User: The target is an HTH araC/xylS-type domain-containing protein from Paenibacillus sp. Leaf72.

Target sequence: MGKIFQLQTREEIIHWFESKLFGPIIKLLSDNSKIQYVKIADRLMNMIHEQYDQEITLELYSKILNYHPVYLSRIFKREIGISFSDYLTDYRMKIAKVMLETTI

Starting nanobody, numbered sequentially along the chain: QVQLQESGGGLVQPGGSLRLSCAASGSVSSILPVGWYRQPPGKQREWVATILDSGRINYADSVKGRFAISRDNAKNTVYLQMNDLKPEDTAVYYCNAYWIGGPSWGQGTQVTVSS

Here is the predicted structure of the unmutated complex.
């Protein structure tokens, strides 16, 4: 019973290798999956905007969304144009600047 | 709430240039991260370029060296200078700004590069 989580972690690692080995083929087929990429990017953006003041990572969101962290990282950069961590840092700094400007 | 309006599209010959504008209005006391996107005929929308509040810039590989994104903070406007245009650049171009209230999309501006 307690080894189910170890199997899931191993399976996630296997998925990561499979996606990297088949990357060129998946790229050719991904044009038909772009609607899902937009939905995933939007969910990540909404989660950032709602939870920026908390400890958040792609690993946390990978568990919530049931995707591998590397996949989420690639989708975010493809759709937003910068990495998840860089966007989160910039968003936090923007919010802090806005709060200072409105507080006096 | 941020509202965006794209402009500057048109018909141009291959090798030509256009400058797109993304004017932001509403609650825009701070600079927003802005992304340019395009939707070619019969294809899904794809990312083109991004400029962050910090001034950090990135481009899609297909447009590097030909397109330049810039910002005029006084006008709350982000520009996309498109040089050496190719027929594959034909698309409806959209800007998107992610802000506290969530993403906001405009109606787009058509760019057509005739071959």

All structures and changes in binding here come from computation, not measurement. What does L32→V/I100→R do in the binder?

Expert: Predicted affinity is essentially unchanged. Valine, like leucine, only grazes target K94, and position 100 trades a marginal contact with target Y91 for one with H49. Neither position is much engaged, and the starting design remains the incumbent, the best so far and the parent of the next mutant.

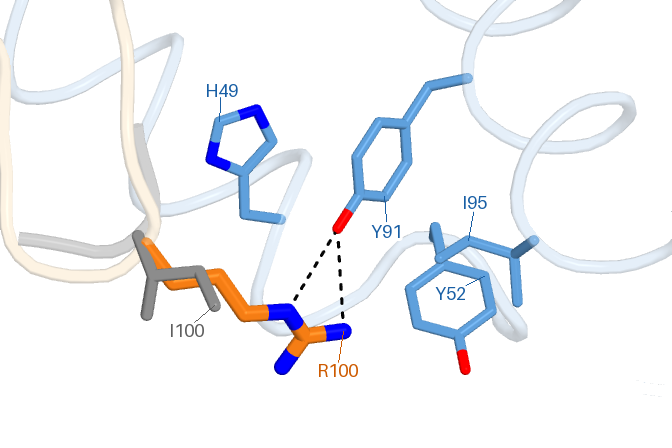
I100→R near target H49, Y52, Y91 and I95, with the old side chain gray, the new one orange and target residues blue. Dashes in these pictures mark polar contacts in a single prediction; a bond that most other predictions lack is treated as absent in the text.

User: What about L32→W/Y98→D/W99→E?

Expert: This mutant is predicted to be tolerated, without displacing the incumbent. Binder position 98 stops packing against target M45 and I80, but the aspartate hydrogen-bonds to target H49 and Y87 and forms a salt bridge with K94. The pose shifts and the binder's CDR2 loop loses contacts with target D90 and K94, so gains and losses may cancel.

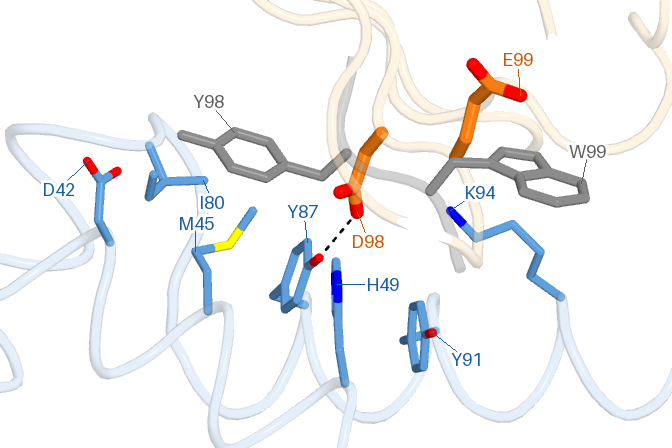
Y98→D/W99→E among target residues including M45, H49, Y87 and K94.

User: And L32→V/W99→Y?

Expert: Binding is expected to stay about the same, so the incumbent stands. Binder V32 now rests against target K94, and binder S54 adds a backbone hydrogen bond with target D90. The new tyrosine is as peripheral as the tryptophan it replaces.

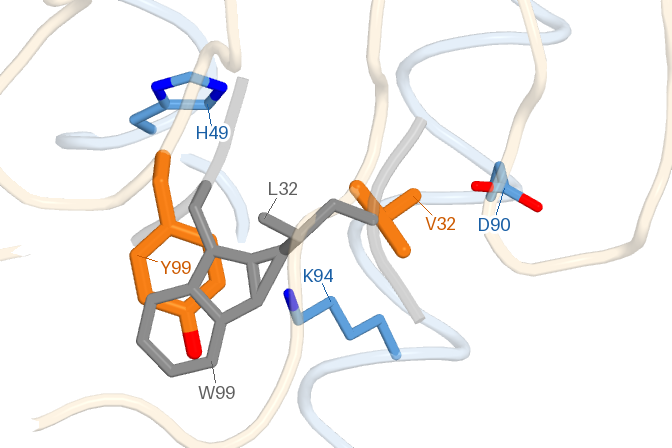
L32→V/W99→Y beside target H49, D90 and K94.

User: How does P33→Y/W99→Y fare?

Expert: It is predicted to bind far more tightly and becomes the incumbent. In CDR1, proline lies against target Y87 and K94, whereas tyrosine keeps the Y87 contact and reaches target I80, packing against it and hydrogen-bonding to its backbone. Binder L32 also settles against target Y87 and D90, and binder S29 gains a backbone hydrogen bond with target K94. Tyrosine's ring and hydroxyl plausibly suit this site at 33, while position 99 stays marginal, but neither substitution is tested alone.

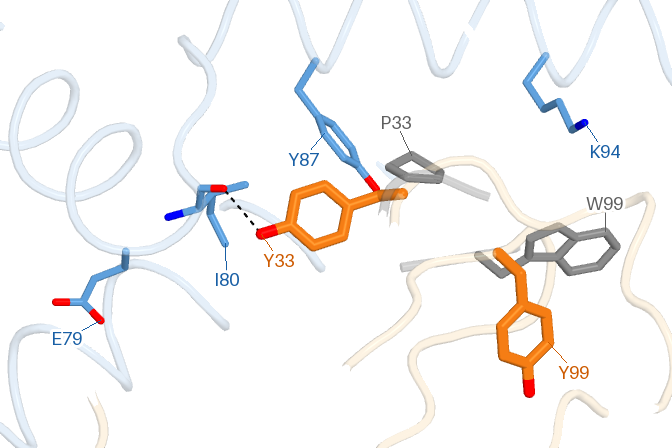
P33→Y/W99→Y with target E79, I80, Y87 and K94.

User: What does L32→V/I100→R do on this background?

Expert: Predicted affinity increases, and both substitutions are carried forward. Binder V32 retains contact with target Y87, Y91 and K94, though not D90. In CDR3, position 100 leaves target K94, I95 and V98 to lie against H49 and form a salt bridge with E50. The same pair makes no difference in the starting design, so its value appears to depend on how the surrounding loops sit.

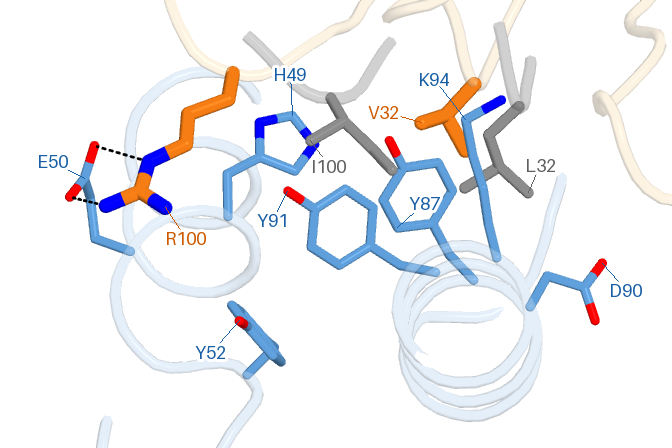
L32→V/I100→R among target residues including H49, E50, Y87 and Y91.

User: What happens with V32→L/D53→N?

Expert: This is expected to be a weaker binder. Neutral asparagine still touches target K94 but cannot keep aspartate's salt bridge. Leucine contacts target H49 instead of Y87, and hydrogen bonds from binder S29 and W47 disappear. Either the lost charge or the altered packing could be responsible.

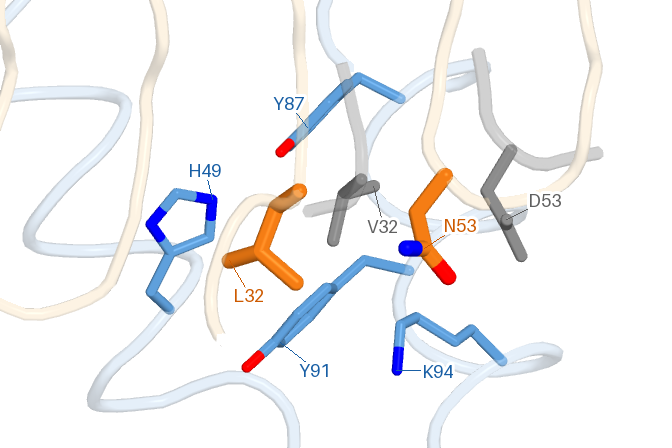
V32→L/D53→N near target H49, Y87, Y91 and K94.

User: And I31→Y/R56→D?

Expert: The pair is predicted to be severely damaging. Binder R56, in CDR2, forms salt bridges with target D86 and D90; aspartate removes both and puts a negative charge beside D86. Position 31 keeps its backbone hydrogen bond with target K94, making the charge reversal the likelier cause.

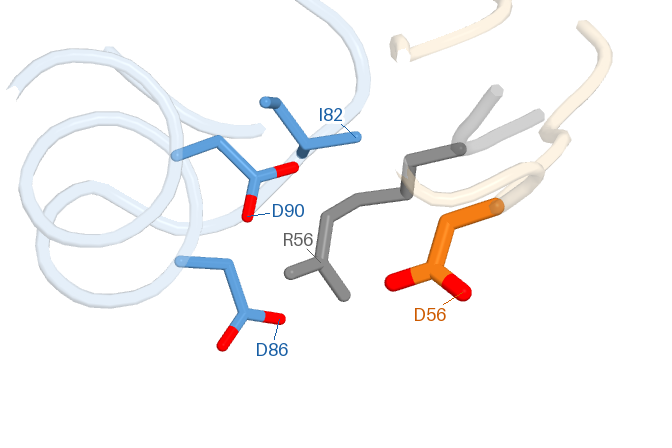
R56→D beside target I82, D86 and D90.

User: What about S54→E/R56→Q?

Expert: Predicted affinity decreases. Binder E54 gains a salt bridge with target K97, but Q56 offers only a hydrogen bond to target D86 in place of arginine's salt bridges with D86 and D90. The new charge pair apparently fails to make up for those lost.

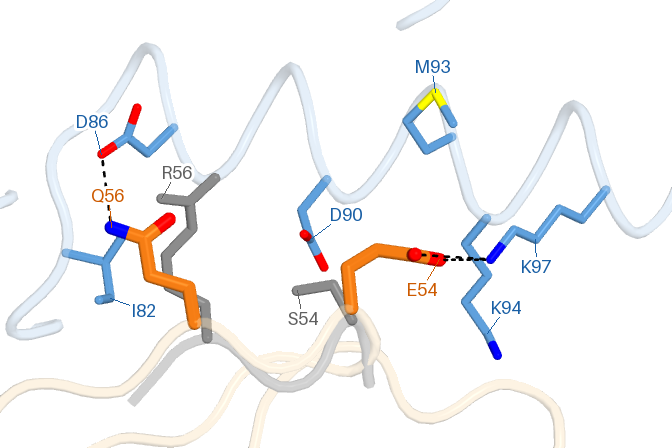
S54→E/R56→Q with target residues including D86, D90 and K97.

User: How does S30→R/Y98→W/R100→I compare?

Expert: It is predicted to strengthen binding and takes over as the incumbent. Binder Y98 hydrogen-bonds to target D42 and touches M45 and I80, while the broader tryptophan lies across target M45, N46 and H49. Isoleucine at 100 gives up the salt bridge with target E50 to nestle among Y91, K94, I95 and V98. Binder R30 hardly reaches the target. Better nonpolar packing by CDR3 is a reasonable explanation, though the credit cannot be divided.

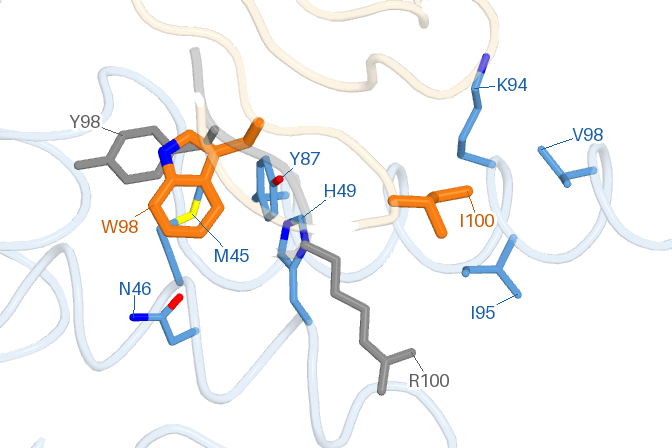
Y98→W/R100→I among target residues including M45, N46, H49, I95 and V98.

User: What does L52→V/D53→E do?

Expert: It leaves predicted affinity about level, and the incumbent stays. The smaller valine loses target I82 while keeping D90. The longer glutamate forms salt bridges with both target K94 and K97, where aspartate pairs only with K94, perhaps offsetting the lost packing.

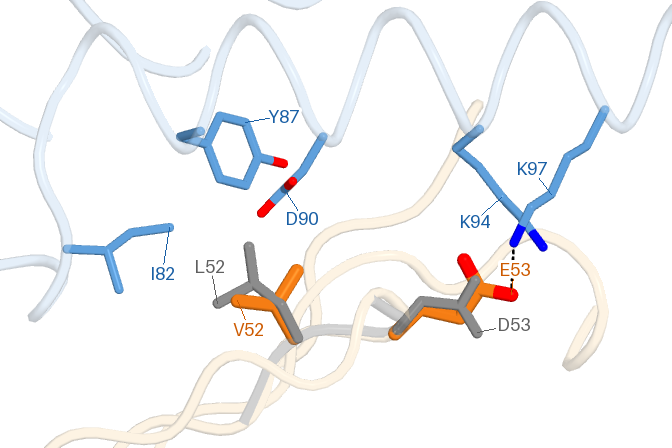
L52→V/D53→E near target I82, Y87, D90, K94 and K97.

User: And Y33→I/W98→L?

Expert: This mutant is predicted to bind much more weakly. Isoleucine touches target I82 and Y87 but has no hydroxyl for the backbone of I80. Leucine keeps target M45 and picks up Y87, yet loses N46 and H49. Binder S54 also loses its hydrogen bond to target D90. Smaller aliphatic groups seem poor replacements for these rings, at least together.

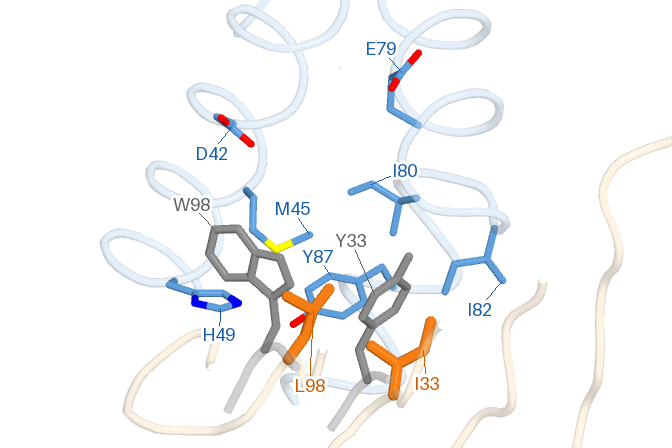
Y33→I/W98→L with target residues including M45, H49, I80 and Y87.

User: What comes of S29→T/R30→H/R56→D?

Expert: The combination is predicted to weaken binding. Binder T29 preserves the backbone hydrogen bond with target K94, and binder H30 gains packing against target V98. However, aspartate at 56 again removes both salt bridges, this time sitting near target D90, and that probably outweighs the gains.

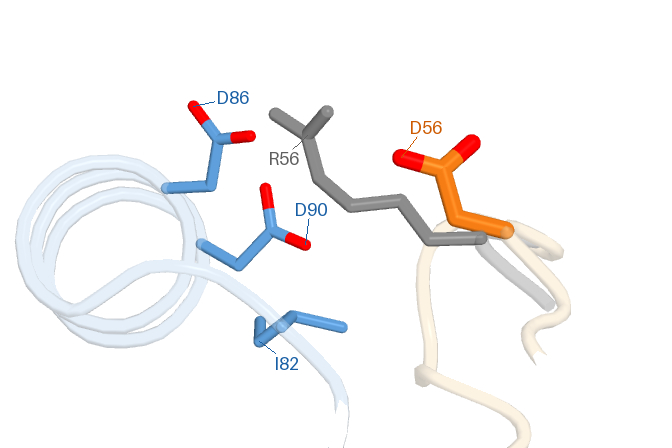
R56→D with target I82, D86 and D90.

User: What about S29→E/R56→K?

Expert: These substitutions are predicted to be tolerated, with no gain over the incumbent. Lysine keeps the salt bridge with target D86, though not D90, and a few contacts form elsewhere. Position 29 still makes its backbone hydrogen bond with target K94. This suggests that positive charge at 56 matters more than arginine's particular shape.

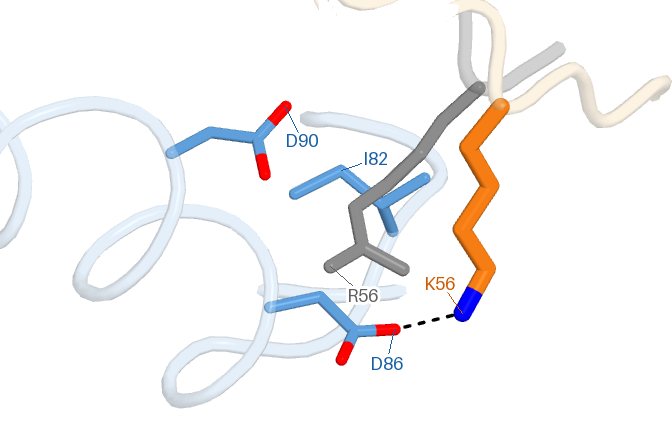
R56→K beside target I82, D86 and D90.

User: How does L52→I/I100→G fare?

Expert: It is expected to be a weaker binder. Isoleucine at 52 keeps target I82 and D90 and adds Y87. Glycine, lacking a side chain, abandons the packing against target Y91, K94, I95 and V98 and may also loosen CDR3, so it is the more plausible cause.

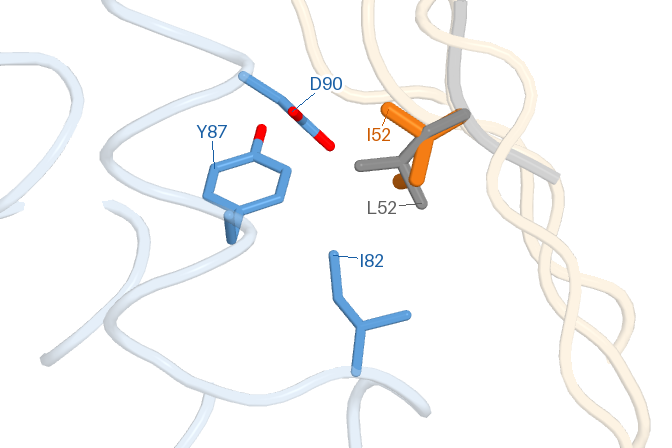
L52→I near target I82, Y87 and D90.

User: And R30→Q/R56→N/I100→Q?

Expert: Predicted affinity decreases here. Position 30 is marginal either way, but binder N56 scarcely reaches target D86 and makes no salt bridges. Polar Q100 retains only target I95 from isoleucine's patch. Both charge pairing and nonpolar contact diminish, and either could explain the result.

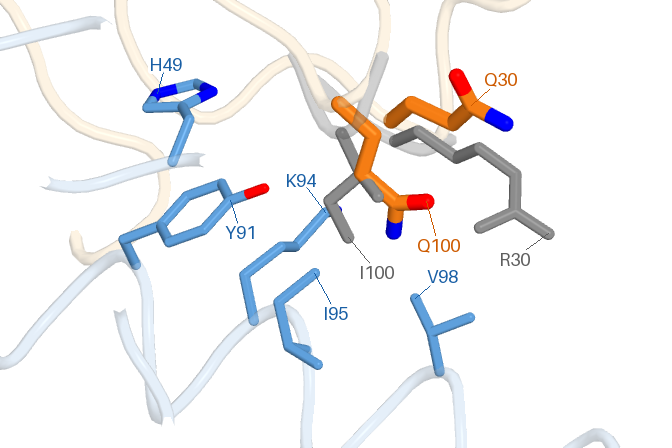
R30→Q/I100→Q with target H49, Y91, K94, I95 and V98.

User: What happens with S54→G/R56→Q?

Expert: The mutant is predicted to bind more weakly. Glycine manages a backbone hydrogen bond with target D90, and glutamine hydrogen-bonds to target D86, but arginine's salt bridges are gone. Binder D53 also ends up near the like-charged target D90. Neutral hydrogen bonding again seems insufficient at this acidic patch.

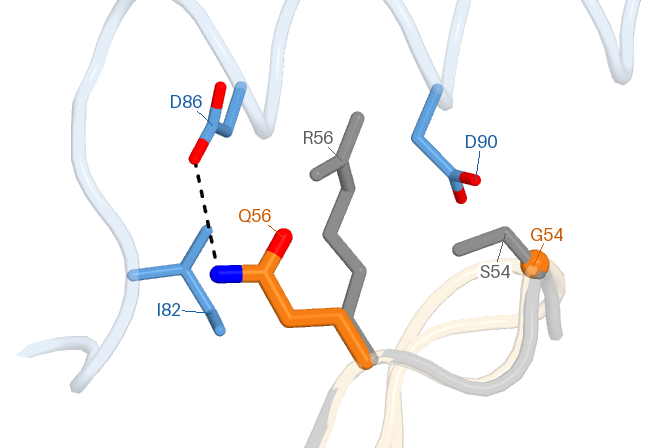
S54→G/R56→Q beside target I82, D86 and D90.

User: What about V32→W/D53→N?

Expert: It is predicted to weaken binding greatly. Tryptophan touches target H49 and Y91 but loses valine's contacts with Y87 and K94. Asparagine forfeits the salt bridge with target K94, and binder R56 loses its own with target D90. Tryptophan at 32 is tolerated in an earlier mutant with a shifted pose, so any problem with its bulk probably depends on context.

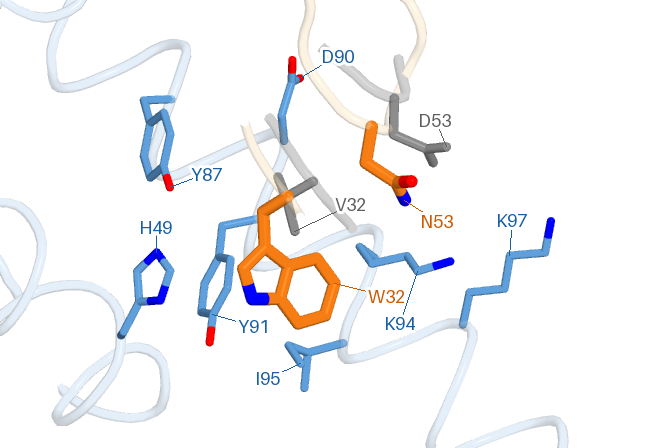
V32→W/D53→N among target residues including H49, Y87, D90, Y91 and K94.

User: Which design is best overall?

Expert: The incumbent carrying S30→R/L32→V/P33→Y/Y98→W/W99→Y is best, with position 100 back at its original isoleucine. It is predicted to bind far more tightly than the starting nanobody, and its interface is modelled with confidence.

Its sequence: QVQLQESGGGLVQPGGSLRLSCAASGSVSRIVYVGWYRQPPGKQREWVATILDSGRINYADSVKGRFAISRDNAKNTVYLQMNDLKPEDTAVYYCNAWYIGGPSWGQGTQVTVSS

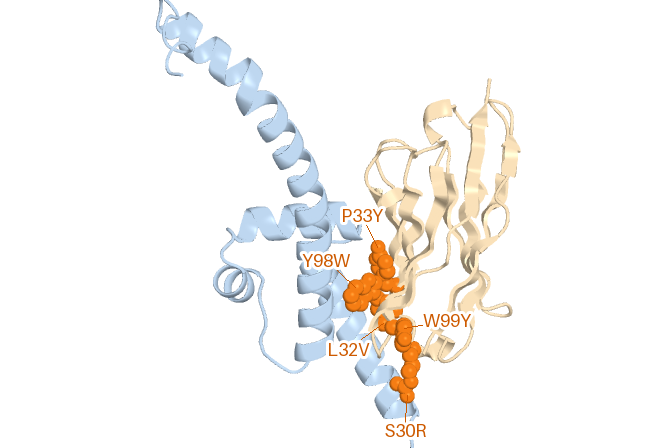
The whole final complex, with the target pale blue, the binder pale orange and side chains that differ from the start as orange spheres.

User: What does this target want from a binder?

Expert: The predictions favor aromatic and nonpolar packing flanked by matched charges, although each preference is inferred from combined substitutions. Tyrosine at binder position 33 reaches both target Y87 and the backbone of I80. Tryptophan at 98 covers target M45, N46 and H49, while compact valine at 32 fits against target Y87, Y91 and K94. Isoleucine at 100 suits the patch around target I95 and V98, though arginine finds an alternative partner in target E50.

In CDR2, the predictions favor arginine or lysine at 56, facing target D86 and D90, and an acidic residue at 53, facing target K94. Binder Y37, T50 and N58 hydrogen-bond to the target backbone from E79 to G81, with binder W47 packed alongside, but alternatives there are untested. Position 29 keeps its backbone bond with varied side chains.

The changes to avoid are those found in mutants predicted to bind more weakly: a neutral or acidic residue at 56, asparagine at 53 together with a larger residue at 32, aliphatic replacements for both rings at 33 and 98, and glycine or glutamine at 100.